User: The target is a bacterial nucleotidyltransferase substrate binding protein of the HI0074 family: MSANVQLIWKKIEHLRRMRNYLDYSHEQVLRLIPISDWHQLTPENHETLAAFRVRFSEFQEHLGKVMRAIAREEEQSTEPFSFVLLYMEKLGILDSVEQWKMIRELRNAVNHEYEENEQRLSEFFLALTQAAPDLYKCYTRIIEFCTSSYPAAEDLSAGTS

The starting design is a 63-residue minibinder: SEEKKERVIRRAIAAASSSLSYMEYVIENKSLSDEKKLELISLTIRDFRSKMKNYLEEWKRIN

Here is the predicted structure of the unmutated complex.
Amino acid sequence: MSANVQLIWKKIEHLRRMRNYLDYSHEQVLRLIPISDWHQLTPENHETLAAFRVRFSEFQEHLGKVMRAIAREEEQSTEPFSFVLLYMEKLGILDSVEQWKMIRELRNAVNHEYEENEQRLSEFFLALTQAAPDLYKCYTRIIEFCTSSYPAAEDLSAGTS
Amino acid sequence: SEEKKERVIRRAIAAASSSLSYMEYVIENKSLSDEKKLELISLTIRDFRSKMKNYLEEWKRIN
């Protein structure tokens, strides 16, 4: 197993933990949606929203890092990142490059407007909760691709097969 | 330009795909009541219709 494949599996294990944390925050935010009055949110509600925003942002960022690592292992161009996205679309990991870009734009908008525009924030968090499952599909497809394409992680030793 | 027109269409398709993926996620979520699932699906449909109206208006303006 190449060092790059070992690194991919390490990144995937990190993604798995992040997926679990994001999933928890996502469920908590769904109980708050729709947010009709930003001013009536409790400090706990604000913590829930903040955790979801951060976990969403980091999960998408790390998905991108794994996609680049896969492109590198498959001897594809890794710069500009748009070539990585096109290759992921070709593999079926992404449904569309445009969808990924729209999600990234949403994430950036939420991060920019956070705590500055109450009506916009309520709309952004609704959109963010709606976008998260597209990232979950990407995550699942990455696992499926790597499982079918690469030797198993180190903890699946020859002694078990 | 034709590039702008194609992008509007691709964004509209992406929005539809995302809405379907989200509604599937909501339906399969065992921690949500049926009433909450219907509320979230209803909001998703209303939001999607608004997005499509905006994409149609953008399409018309490009000409």

How does it sit?

Advisor: The structures and binding outcomes here are all computed, and none is measured. The binder has two helices joined by a loop. On the first, Arg11 pairs with the target's Glu98 and Glu105, Ser18 and Ser21 hydrogen-bond to its Asp134 and Lys137, and Tyr22 and Tyr25 flank its Pro133. The binder's Leu32, Lys36, Leu40 and Leu43 cover the target's stretch from Leu30 to Pro34.

User: The binder's Ser17 grazes the target's Asp95 and Gln99. Is a design with threonine in place of Ser17 predicted to bind better?

Advisor: Yes, it is predicted to be better, and it becomes the template, the design that further swaps build on. Threonine grazes the same two residues, so the contacts don't explain the gain.

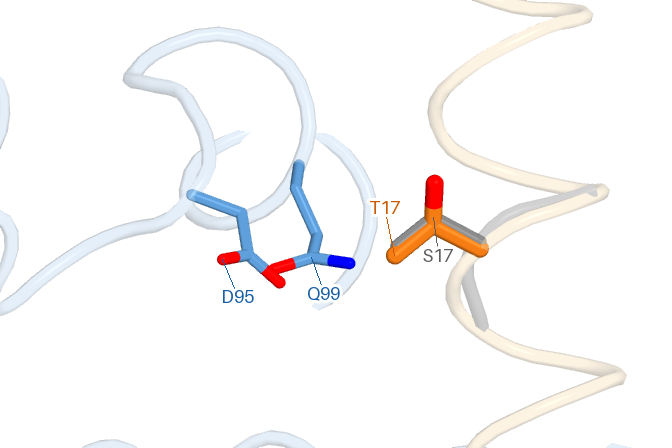
Threonine in place of Ser17 near the target's Asp95 and Gln99, with the old side chain gray, the new one orange and target residues blue. Only one of the repeated predictions is pictured each time, with dashes for its possible hydrogen bonds; only those that persist from model to model count as bonds in the text.

User: The binder's Ser18 hydrogen-bonds to the target's Asp134. Is threonine in its place an upgrade?

Advisor: No, it's a predicted downgrade, so serine stays. Threonine keeps that bond, rests against Asp134 and adds a bond to the target's Gln99. Extra contacts evidently don't guarantee a better fit.

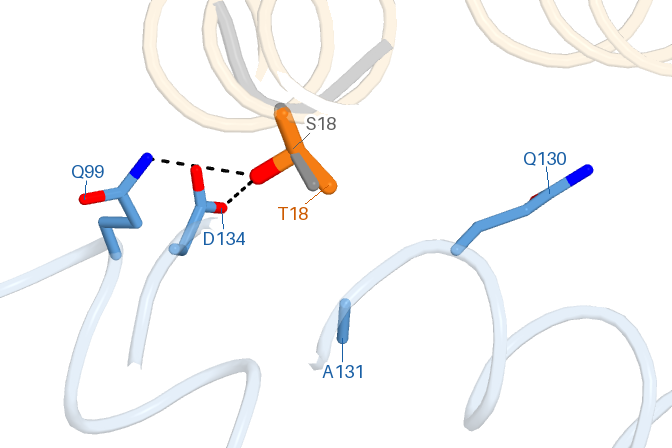
Threonine in place of Ser18, with the target's Gln99 and Asp134.

User: Consider valine in place of Ile9, isoleucine in place of Arg11 and phenylalanine in place of Tyr22. Ile9 has no lasting contact, Arg11 holds the target's two glutamates and Met102, and Tyr22 lies against its Leu30, Thr129, Gln130 and Pro133. Does this raise, lower or preserve binding?

Advisor: It lowers predicted binding, and the template stands. The binder docks differently, with Phe22 against the target's Glu105, Leu106, Ala109 and Phe124. Losing arginine's salt bridges may unmoor it, though no swap is isolated.

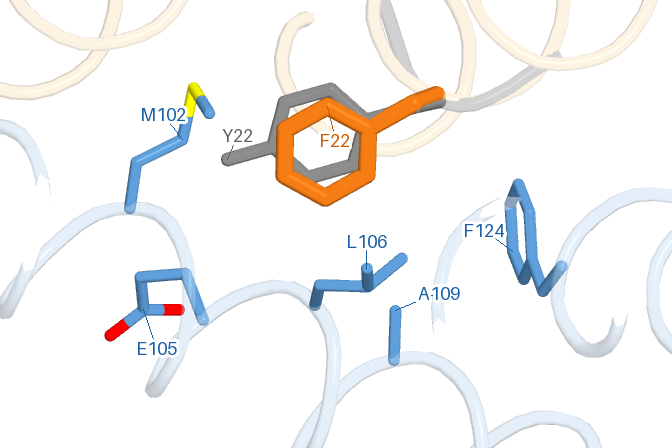
Phenylalanine in place of Tyr22 by the target's Glu105, Leu106, Ala109 and Phe124, with the earlier binder superimposed.

User: Take glutamine in place of Arg11, histidine in place of Tyr22 and glutamine in place of Glu39, which rests on the target's Pro34. Does that weaken or strengthen the association?

Advisor: Neither, by prediction, so nothing carries forward. Gln11 hydrogen-bonds to the target's Glu98 and still meets Met102, His22 retains only Gln130, and Gln39 skims Ile33 and Pro34. The binder's Arg7 loses its salt bridge to Glu98. Gains and losses may be cancelling.

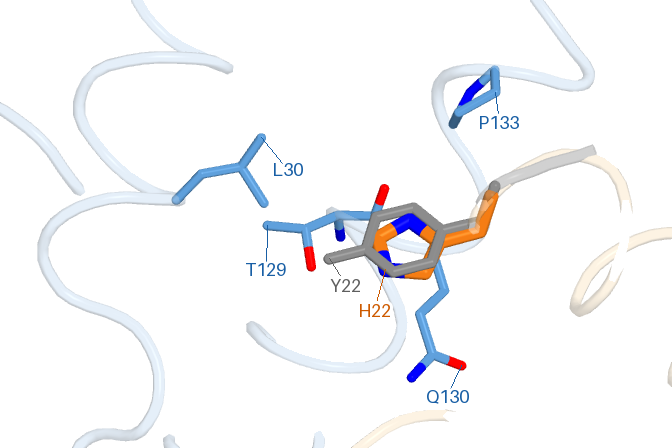
Histidine in place of Tyr22, with the target's Leu30, Thr129, Gln130 and Pro133.

User: Now pair glutamine in place of Glu39 with threonine in place of Asp47, which brushes the target's Gln130. Is this predicted to be the better binder?

Advisor: Yes, predicted better, and both swaps enter the template. Contacts are light: Gln39 with the target's Ile33 and Pro34, Thr47 with its Leu126 and Gln130. Removing two negative charges beside a largely nonpolar patch may help, but the credit can't be divided.

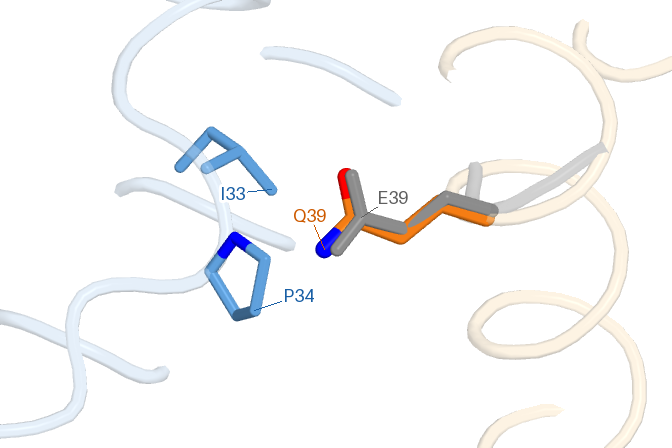
Glutamine in place of Glu39, beside the target's Ile33 and Pro34.

User: In the binder's loop, Leu32 leans on the target's Leu30. Is lysine in place of Leu32 an upgrade?

Advisor: No, it's a large predicted downgrade, and leucine stays. The binder has no reliable placement, so there are no new contacts to describe. The leucine pair probably forms a hydrophobic anchor that a charged side chain replaces poorly.

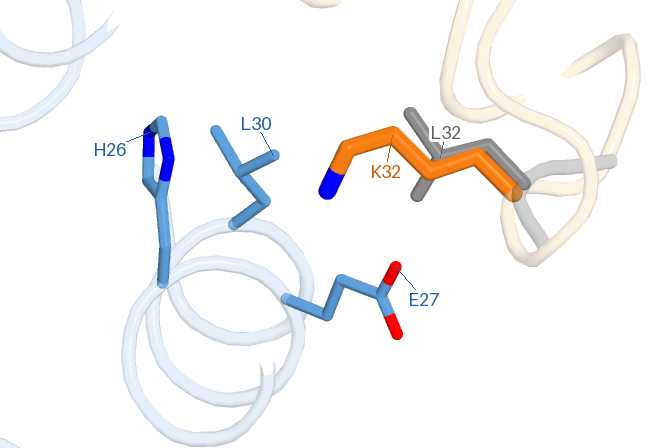
Lysine in place of Leu32, overlaid on the earlier pose by the target's His26, Glu27 and Leu30.

User: Consider phenylalanine in place of Tyr22, amid its four target neighbours, and glycine in place of Asn54, which has no regular contact. What happens to binding?

Advisor: Predicted binding is preserved, and the template is unchanged. Phe22 still meets the target's Leu30, Gln130 and Pro133, while Gly54 stays clear. Tyrosine's hydroxyl appears dispensable here.

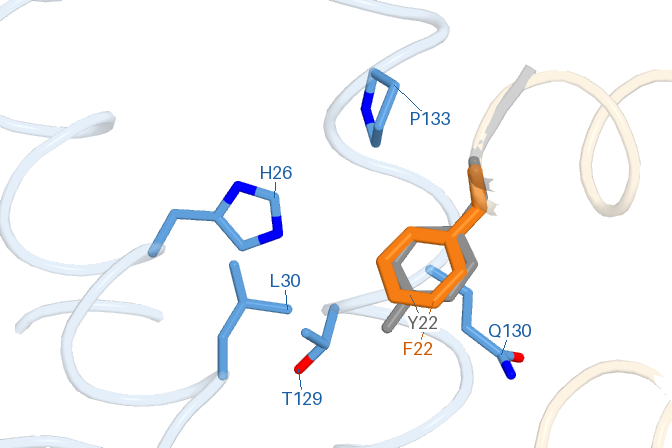
Phenylalanine in place of Tyr22, among the target's Leu30, Thr129, Gln130 and Pro133.

User: The binder's Arg10 just reaches the target's Glu98, and Leu40 sits against its Leu30 and Ile33. Do lysine in place of Arg10 and methionine in place of Leu40 weaken or strengthen the association?

Advisor: They are predicted to weaken it, and neither is kept. Lys10 settles against Glu98, but Met40 holds only Ile33, and the binder's Tyr22 also leaves Leu30. Poorer coverage of that leucine is a plausible cause, though two things change at once.

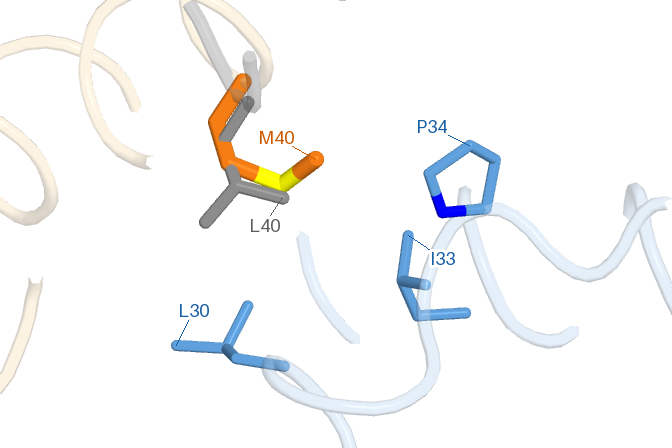
Methionine in place of Leu40, with the target's Leu30, Ile33 and Pro34.

User: Is methionine in place of Leu40 predicted to bind better on its own?

Advisor: No, predicted worse, so leucine remains. The target's Leu30 again loses both position 40 and Tyr22, and its Arg31 loses contacts with the binder's Ser31 and Lys36. This swap alone is enough to hurt, perhaps because branched leucine bridges Leu30 and Ile33 as unbranched methionine does not.

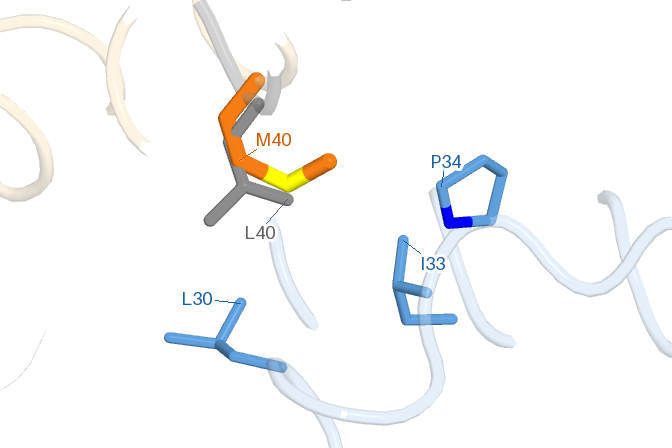
The single swap of methionine in place of Leu40, near the target's Leu30, Ile33 and Pro34.

User: What about phenylalanine in place of Arg11, alanine in place of Asn29 and proline in place of Ser31? Arg11 makes its salt bridges, Asn29 brushes the target's Glu27 and Leu30, and Ser31 hydrogen-bonds to its Glu27 and Arg31. Is that an upgrade?

Advisor: No, it's a large predicted downgrade, and all three are dropped. Phe11 touches the target's Glu98 and Met102 but cannot pair with a charge, and the binder's Arg7 loses both its salt bridges too. Ala29 has no lasting contact, and Pro31 merely rests on Glu27. Lost polar bonds at either site could be responsible.

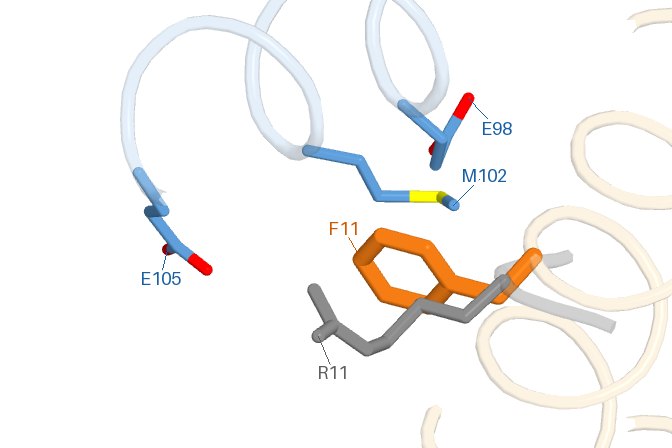
Phenylalanine in place of Arg11, with the target's Glu98, Met102 and Glu105.

User: Consider aspartate in place of Ser18, the partner of the target's Asp134, and arginine in place of Lys36, which bonds to the backbone of its Leu30 and Ile33 and lies along its Arg31. Is binding raised, lowered or preserved?

Advisor: The prediction is that it falls, so the template holds. Asp18 bonds to the target's Gln99 but puts a negative charge beside Asp134. Arg36 keeps the backbone bonds and loses Arg31. Repulsion is a likely contributor, though it isn't isolated.

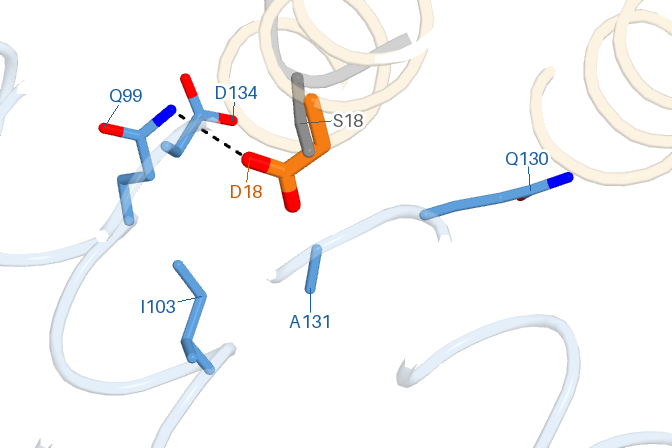
Aspartate in place of Ser18, near the target's Gln99 and Asp134.

User: Does serine in place of Tyr22, the ring spanning the target's Leu30, Thr129, Gln130 and Pro133, weaken or strengthen the association?

Advisor: It is predicted to do neither, and tyrosine stays. Serine reaches only Gln130, while the binder's Ser21 and Thr47 gain hydrogen bonds to the target's Asp134 and Gln130. Those may compensate, or the ring may matter less than its contacts suggest.

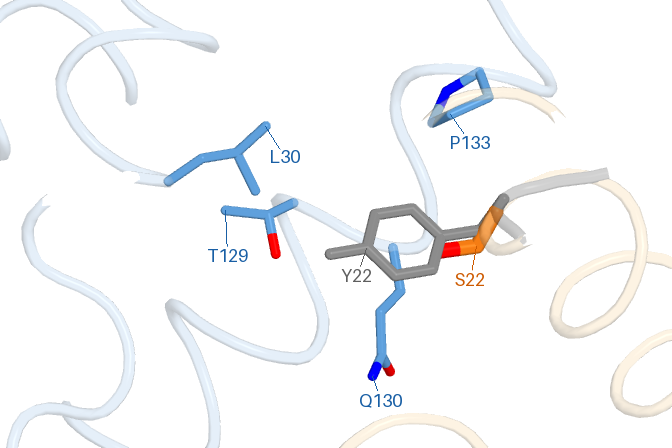
Serine in place of Tyr22, with the target's Leu30, Thr129, Gln130 and Pro133.

User: Combine glutamine in place of the salt-bridging Arg11 with phenylalanine in place of Tyr22. Is this predicted to be the better binder?

Advisor: No, predicted worse, and it is set aside. Phe22 keeps all of tyrosine's neighbours. Gln11 offers the target's Glu98 only a hydrogen bond and packing, and the binder's Arg7 loses its bridge to Glu105. The missing charge is the likelier cause, although an earlier combination with Gln11 broke even.

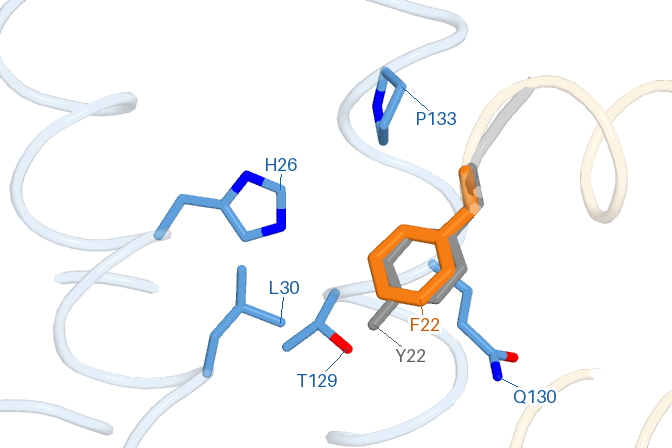
Phenylalanine in place of Tyr22, by the target's Leu30, Thr129, Gln130 and Pro133.

User: Take leucine in place of Arg7, threonine in place of Ser18 and asparagine in place of Ser21. Arg7 pairs with the target's Glu98 and Glu105, and the serines bond to its Asp134 and Lys137 respectively. Is this an upgrade?

Advisor: Yes, a predicted upgrade, and all three join the template. Leu7 lies against the target's Glu98. Thr18 bonds to Asp134 and nestles against Ala131, while Asn21 bonds to both Asp95 and Asp134 and rests on Lys137. The binder's Glu24 gains a salt bridge to Lys137. Thr18 alone fared worse, so it either depends on these partners or is outweighed by them.

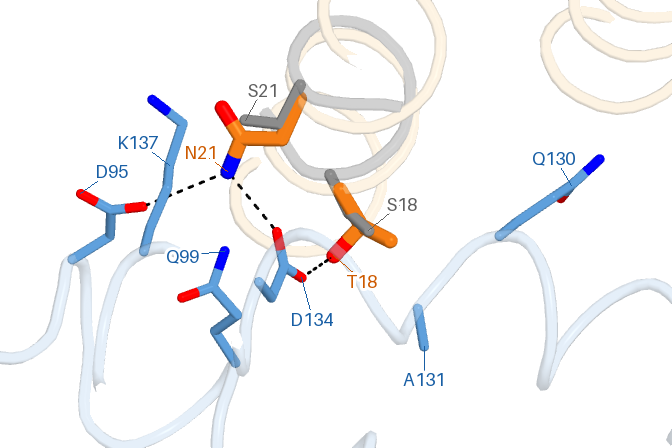
Threonine in place of Ser18 and asparagine in place of Ser21, with the target's Asp95, Ala131, Asp134 and Lys137.

User: Consider serine in place of Ala14, phenylalanine in place of Asn21 and arginine in place of Lys51. Ala14 touches the target's Gln99, Asn21 links its two aspartates, and Lys51 bonds to its Gln130. What does that do to binding?

Advisor: It lowers it in the prediction, so none is adopted. Ser14 adds a bond to the target's Ser96, and Arg51 keeps Gln130. Phe21 lies over Asp134 and Lys137 without asparagine's hydrogen bonds, which may be the main cost.

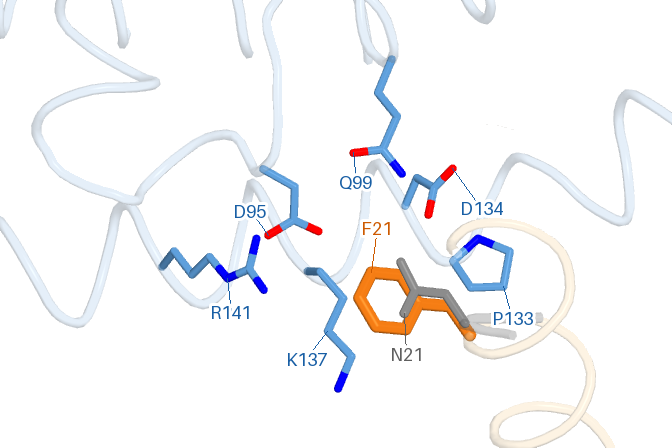
Phenylalanine in place of Asn21, with the target's Asp95, Asp134 and Lys137.

User: Do leucine in place of Ala14, beside the target's Gln99, and lysine in place of Leu32, against its Leu30, weaken or strengthen the association?

Advisor: They are predicted to weaken it, leaving the template as it is. Leu14 spreads across the target's Glu98, Gln99 and Met102. Lys32 trades Leu30 for a salt bridge to Glu27, but approaches the target's positive Arg31. Since Lys32 hurt on its own, it is the stronger suspect.

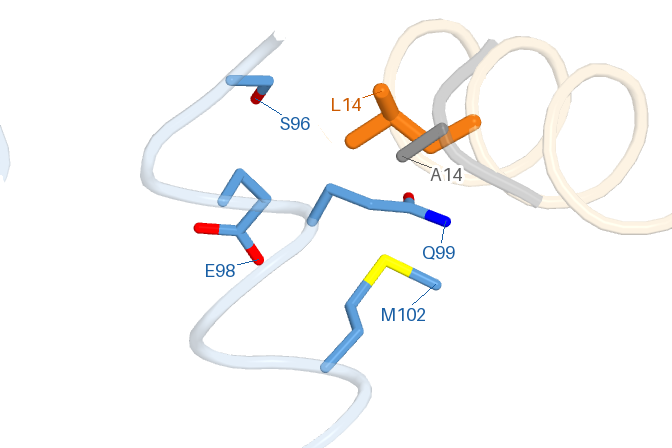
Leucine in place of Ala14, among the target's Glu98, Gln99 and Met102.

User: Which design is best overall?

Advisor: The one carrying Leu7, Thr17, Thr18, Asn21, Gln39 and Thr47. It is predicted to bind far better than the start, with a confidently modelled interface.

Its sequence is: SEEKKELVIRRAIAAATTSLNYMEYVIENKSLSDEKKLQLISLTIRTFRSKMKNYLEEWKRIN

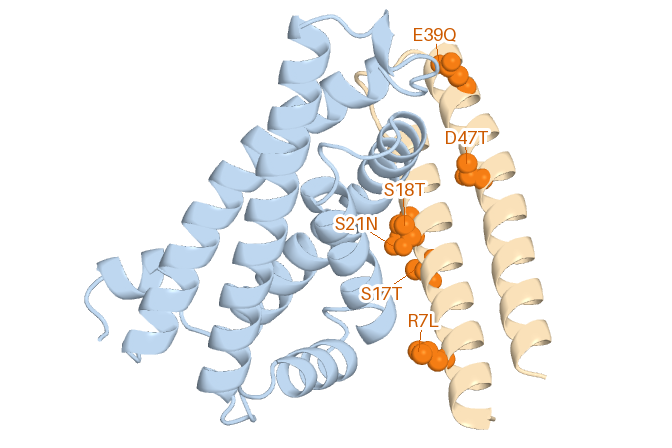
The final complex, with the target pale blue, the binder pale orange and side chains that differ from the start as orange spheres.

User: What does this target want from a binder?

Advisor: The predictions favor leucines at binder positions 32 and 40 to cover the target's Leu30 and Ile33, with Lys36 bonding to the backbone there. They favor arginine at 11, facing the target's Glu98 and Glu105, although that support comes from combined swaps. Around the target's Asp95, Asp134 and Lys137, they favor neutral hydrogen-bonding side chains: Thr17, and Thr18 together with Asn21 in a design that also has Leu7. Uncharged residues at 39 and 47 do well as a pair.

Tyr25 and Leu43 add packing but go untested, while position 22 tolerates even serine. The predictions argue against lysine at 32, methionine at 40 and Thr18 by itself. Less directly, they argue against a hydrophobic residue at 11 or 21 and a negative charge beside the target's Asp134.